The surface covered by this minibinder lay along the strands of a SPOR domain-containing protein from Neptunomonas and spread onto the neighboring loops and helices. It offered aromatic rings, exposed backbone and several lysines and arginines.

Target sequence: MEPVKVAASGPASKWLKEDQLLAWPAKGYTLQLLGARSEQSVAQFMAGLNNRDKLYYFRTVYKGAPWHVVVYGQYSDRTAANRAVSTLPEELKRLKPWARSIRGVQLDIKKK

Starting binder, 77 residues: QLSIKEQAKKIADLLFDRLEKLDNGTYNFPGSFLQTLEEEDDFSDKEILEKFNFAVNKFSKISPEFAKELKKAKKEV

Predicted structure:
Amino acid sequence: MEPVKVAASGPASKWLKEDQLLAWPAKGYTLQLLGARSEQSVAQFMAGLNNRDKLYYFRTVYKGAPWHVVVYGQYSDRTAANRAVSTLPEELKRLKPWARSIRGVQLDIKKK
Amino acid sequence: QLSIKEQAKKIADLLFDRLEKLDNGTYNFPGSFLQTLEEEDDFSDKEILEKFNFAVNKFSKISPEFAKELKKAKKEV
Repeated sequence: MEPVKVAASGPASKWLKEDQLLAWPAKGYTLQLLGARSEQSVAQFMAGLNNRDKLYYFRTVYKGAPWHVVVYGQYSDRTAANRAVSTLPEELKRLKPWARSIRGVQLDIKKK
Repeated sequence: QLSIKEQAKKIADLLFDRLEKLDNGTYNFPGSFLQTLEEEDDFSDKEILEKFNFAVNKFSKISPEFAKELKKAKKEV
């Protein structure tokens, strides 16, 4: 019996939206929901949600290692992003999201 | 004497380096916490402690290894 050789796949690759994030105005803000070492953690997070609207997954590098990030929504400024936290579904609100500049997201996407 | 932010950052750094195998379907607290501190300089000590304590309490309940390494890291800082 020959074992099946499987190259490491991207189990969250269907949720990648890097081109969309790169097209957003850099002066805007988003809410960072999570960062993880493995794409599998992103896949489990995404699969467990009731609604994936406004979620954007991207890949980056942090401290020399692969890093995986999910962000929520697009806001005109930091104040608007911070206000939006209180209106999130409870399953997202309890992750304690933080407002993050879209410029910072775009720079992270470009690091790889 | 290290500030509360510096202490939390050092503990998170140690956990990030030691617990990369622990990302088995849970969200990686140390990386997200460190990234938050790098992006925002104006968190109060209260906000830093709330984020840190929330995450460490969650992962300590899920993983005895996380709880063990957290105690070691606190002792080293």

Every structure here was predicted, and every verdict on binding was computed from those models, with nothing measured.

At the start, the binder's second helix lay against the target's strands, flanked by its first and third helices. Each round made substitutions in the incumbent, the best design up to that point. Residues below belong to the binder unless labeled as the target's.

Round 1 tried E20K+S32Q+T36I+K51Y. E20, in helix 1, formed a salt bridge with target R37. In helix 2, S32 hydrogen-bonded to the backbone of target G35 and T36 rested on target W98, while K51, in helix 3, grazed target K96 and W98. The predicted gain was large, and this became the incumbent. Q32 kept the hydrogen bond and added packing against target L34, I36 stayed on the tryptophan, and Y51 lay against target K96, bonding to its backbone. K20 lost the salt bridge. Better packing plausibly outweighed that loss, though no single substitution could be credited.

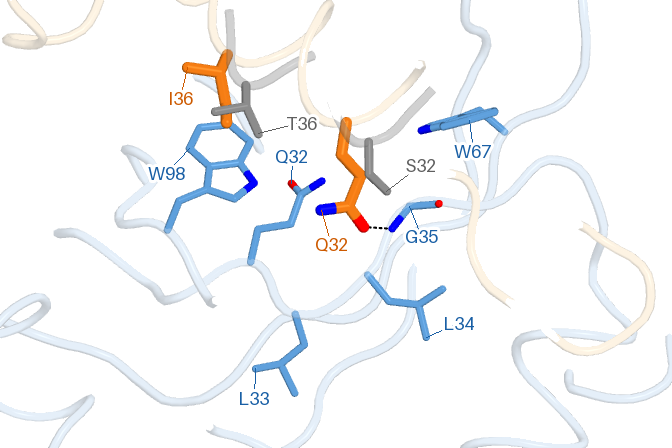
S32Q and T36I near target Q32, L34, G35 and W98, with old side chains gray, new ones orange and target residues blue. Here and below, any dashes link polar atoms that lie close in one sampled model; only those that persist from model to model count as bonds in the text.

Round 2 brought Q7L+E39K. Q7, in helix 1, had no lasting contact, while E39, in helix 2, touched target W98 and paired with target R100, close to target D108. A large predicted loss followed. K39 bridged to target D108 but sat near target R100 and K111, where repulsion may have cost more than the new pair returned.

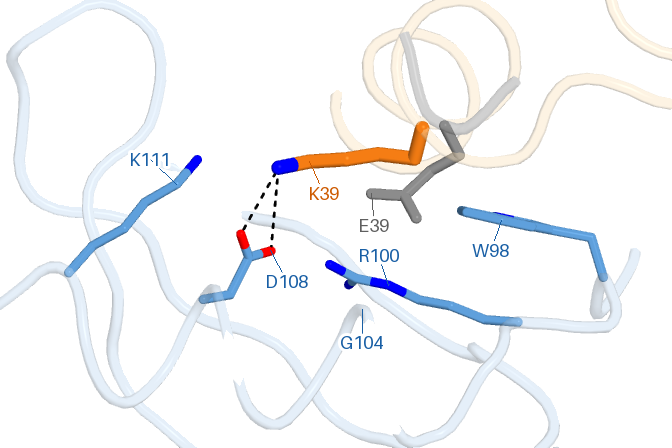
E39K with target W98, R100, D108 and K111.

In round 3, L22K+N57E changed positions in helices 1 and 3 that made no steady contact with the target. The pair was expected to hurt. Neither new side chain engaged the target, so the contacts offered no explanation.

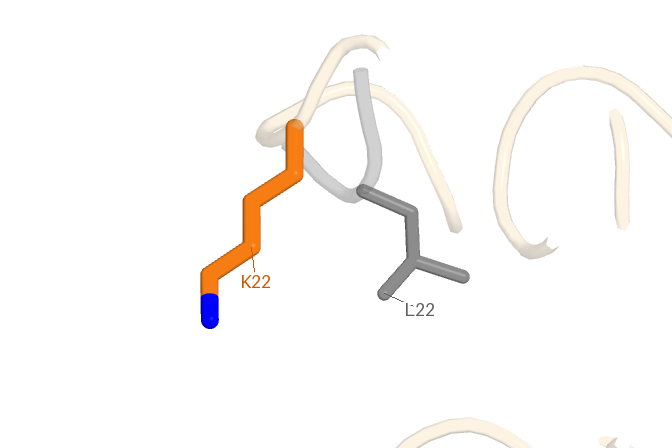
L22K, with the old binder overlaid on the new pose and no target residue close enough to draw.

Round 4 combined L22K+E39K, replacing the noncontacting leucine and the glutamate paired with target R100. The result was a predicted loss. K39 packed against target W98 and R100 and paired with target D108, but again faced positive neighbors, a likely liability.

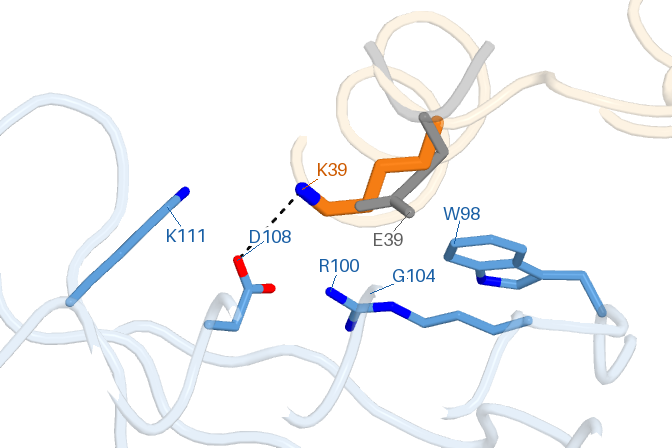
E39K among target W98, R100, D108 and K111.

Round 5 tested D13K+E39K. D13, in helix 1, only brushed target K63, and E39 held its bridge to target R100. This variant was expected to hurt binding. K13 had no stable partner, and K39 leaned on target W98 and R100 without a salt bridge. Although E39K was never tested alone, its three appearances suggested that this spot preferred an acid.

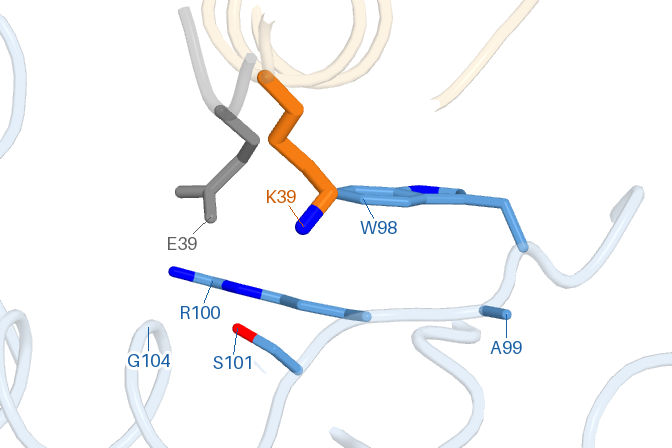
E39K beside target W98, A99, R100 and S101.

Round 6 made L22K+A67K, in helices 1 and 4, where neither original residue had a regular target partner. The predicted loss was large. The lysines found no partners either. Putting charges in place of nonpolar residues might have disturbed the binder's own fold, but the interface gave no answer.

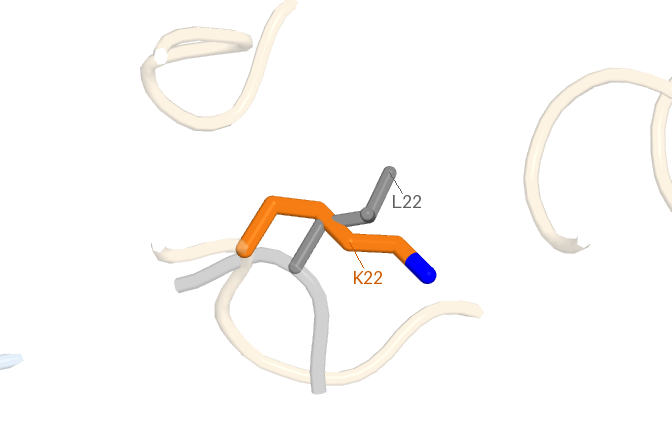
L22K, with no target residue near enough to show.

Round 7 introduced K20V+Y51G. K20 skimmed target R37, while Y51 packed against target K96 and bonded to its backbone. These substitutions were expected to hurt badly, and the binder could no longer be placed with confidence. Glycine removed the ring and tends to weaken helices, making it the likelier cause, though valine may have contributed.

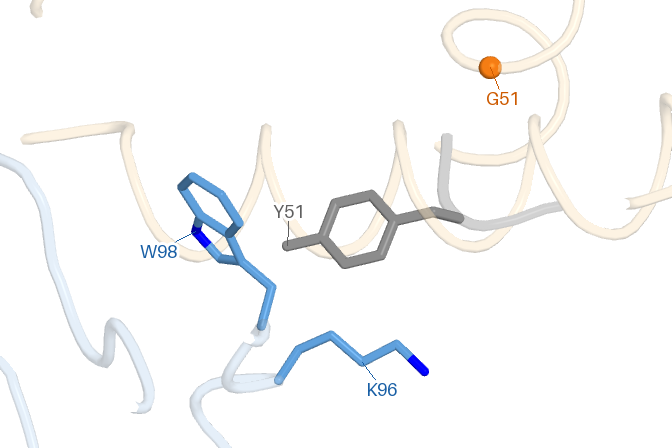
Y51G near target K96 and W98, with the variant overlaid on the earlier pose.

Round 8 moved to D23F+T26H. From a loop, D23 touched target A36 and R37 and made hydrogen bonds involving backbone with target R37, S38 and S41. The backbone of T26, in helix 2, also bonded to target S41. The outcome was a large predicted loss. H26 kept its bond, but F23 merely grazed target R37, suggesting that a bulky, nonpolar ring fitted poorly at this polar edge.

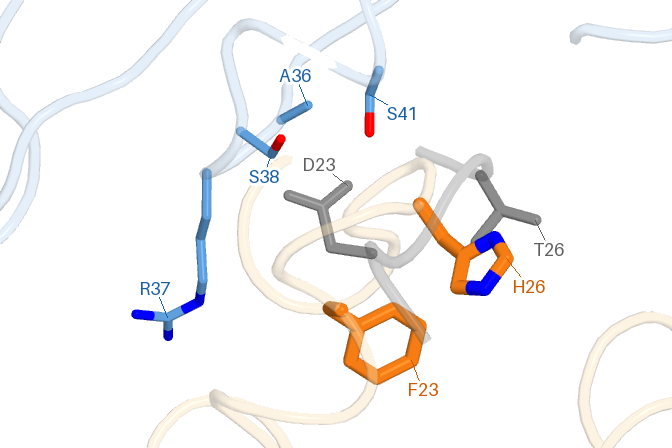
T26H and D23F with target A36, R37, S38 and S41.

Round 9 tried D23N+P30V, changing the same hydrogen-bonding aspartate and a helix 2 proline with no steady contact. It produced a predicted gain and a new incumbent. N23 only brushed target R37 and S38, so the aspartate's bonds were apparently dispensable. V30 stayed off the target, but Y27 and N28 gained contacts with target R37 as F16 lost its own. Removing proline may have steadied the helix, though the two effects could not be separated.

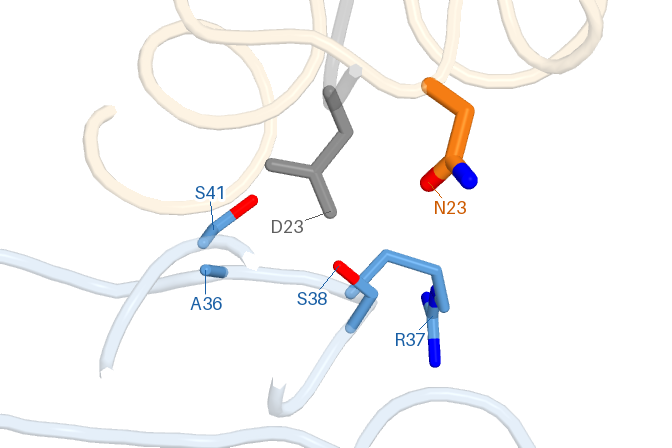
D23N beside target A36, R37, S38 and S41.

Round 10 applied Q32F+F43I. Binder Q32 hydrogen-bonded to target Q32 and G35 and touched target L34, while F43, in a loop, rested on target W98. The pair was expected to help greatly and was carried forward. F32 packed against target Q32 and W98, I43 made no lasting contact, and F16 regained target R37. An aromatic ring presented from helix 2 may have been worth more than the hydrogen bonds it displaced.

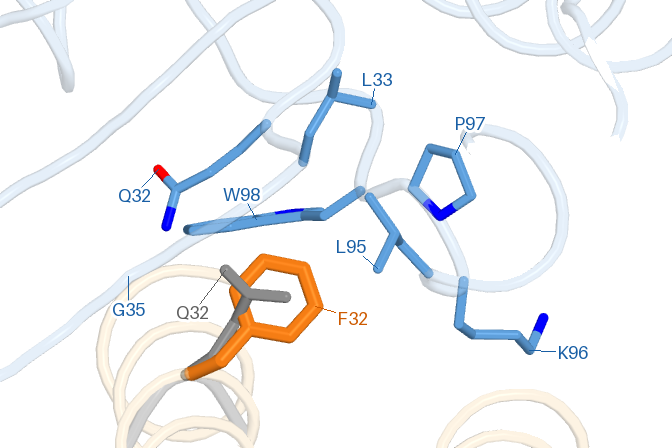
Q32F with target Q32, G35, K96 and W98.

Round 11 examined I36T+Y51F. I36 sat on target W98, and Y51 lay against target K96, now bonding to the backbone of target P97. A large loss was predicted. T36 still touched the tryptophan, but F51 lost both contacts and only skimmed target W98. The tyrosine hydroxyl probably helped position its ring, and threonine may also have offered poorer nonpolar packing.

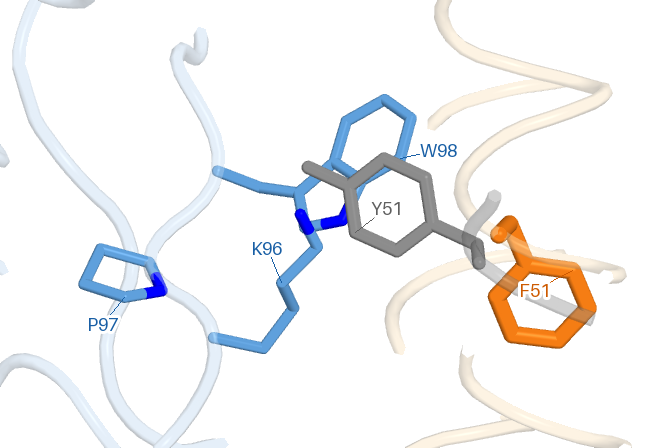
Y51F near target K96, P97 and W98.

Round 12 shortened two acids with E39D+E40D. E39 paired with target R100, the loop residue E40 hydrogen-bonded to target W98, and both packed against that ring. The prediction was essentially unchanged, and the incumbent stayed. The aspartates preserved those interactions, and D40 added a bridge to target R78. Charge seemed to matter more here than length.

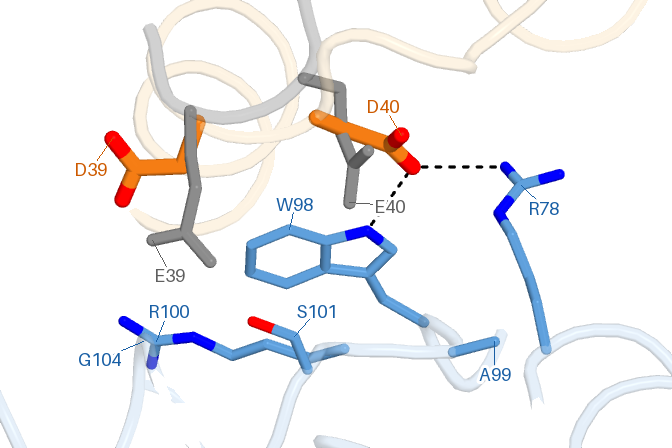
E39D and E40D with target R78, W98 and R100.

Round 13 tested E38V+E47I. E38, in helix 2, bonded to target Y62 and paired with target K63, while E47, in helix 3, paired with target R78. The change was expected to hurt considerably. Neither replacement held a contact, and the binder shifted on the target, suggesting that one or both acids had helped fix its position.

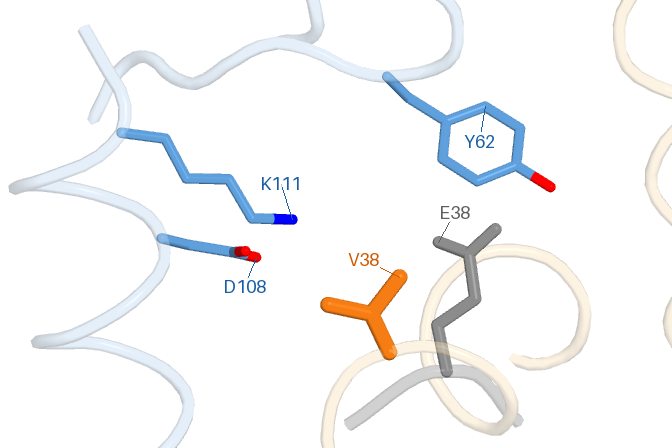
E38V with target Y62, D108 and K111, the old binder overlaid on the new pose.

Round 14 paired F16S+E38R. F16, in helix 1, nestled against target R37, Y62, K63 and W67, and E38 engaged target Y62 and K63. This gave a large predicted loss, with no reliable bound arrangement. Serine presumably left the aromatic patch uncovered, while arginine would have brought positive charge toward a lysine.

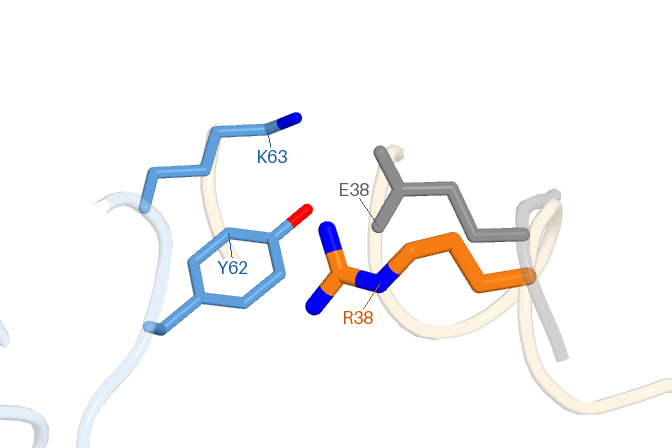
E38R near target Y62 and K63, with the variant overlaid on the earlier pose.

In round 15, F16V+L34R replaced that same ring and a helix 2 leucine that leaned on target K63. The substitutions were expected to hurt severely, and the binder's placement became uncertain. Valine may have been too short for the patch, and arginine may have repelled the lysine.

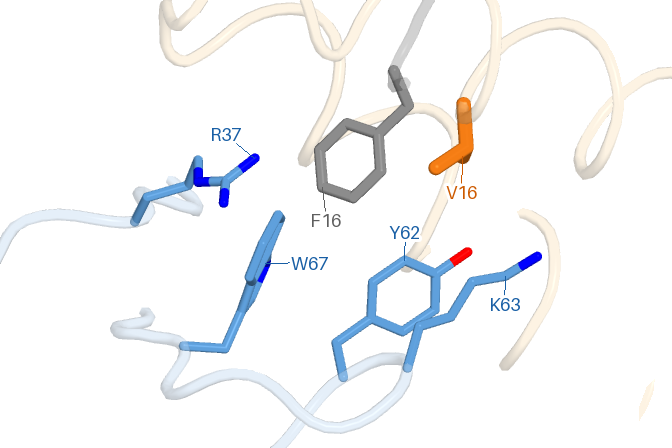
F16V with target R37, Y62, K63 and W67.

Round 16 tried F16Y+E38Q, at two positions that both contacted target Y62 and K63. The predicted loss was large, and no trustworthy pose emerged. The added hydroxyl may not have fitted, or the missing charge may have been decisive. Every variant at either position carried a second substitution, so the blame remained unresolved.

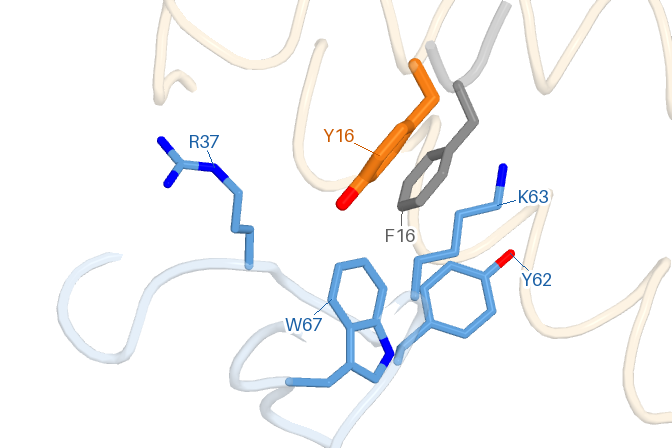
F16Y among target R37, Y62, K63 and W67.

The best design overall came from round 10. It carried E20K+D23N+P30V+S32F+T36I+F43I+K51Y relative to the start, a large predicted gain with a confidently modeled interface.

Final sequence: QLSIKEQAKKIADLLFDRLKKLNNGTYNFVGFFLQILEEEDDISDKEILEYFNFAVNKFSKISPEFAKELKKAKKEV

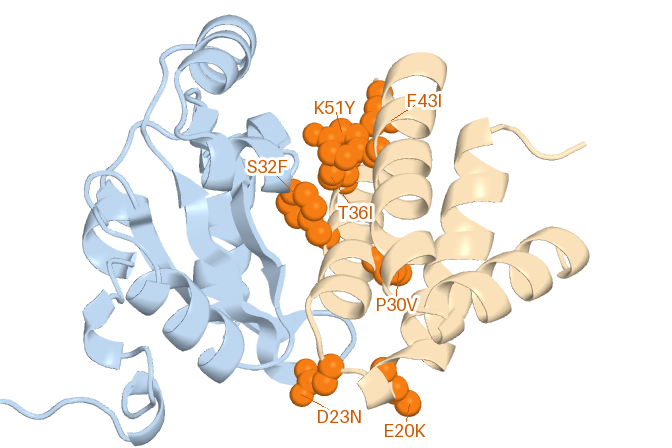
The whole final complex, with the target pale blue, the binder pale orange and side chains that differ from the start as orange spheres.

The predictions favored a binder that covered the target's aromatic patches. That meant phenylalanine at position 16 against target Y62 and W67, phenylalanine at 32 and isoleucine at 36 against target W98, and tyrosine at 51 to pack on target K96 and bond to the nearby backbone. N28 and Q35 supplied further hydrogen bonds but were never varied. Around this core, the models preferred acids at 38, 39 and 47, facing target K63, R100 and R78 respectively, with either acid tolerated at 39 and 40.

Because substitutions always came in groups, these preferences remained inferences. On that footing, the predictions argued against positive charge at 34, 38 or 39, removing the acids at 38 and 47, replacing F16 or Y51, a bulky ring at 23, and lysines at nonpolar positions such as 22 and 67, even away from the interface.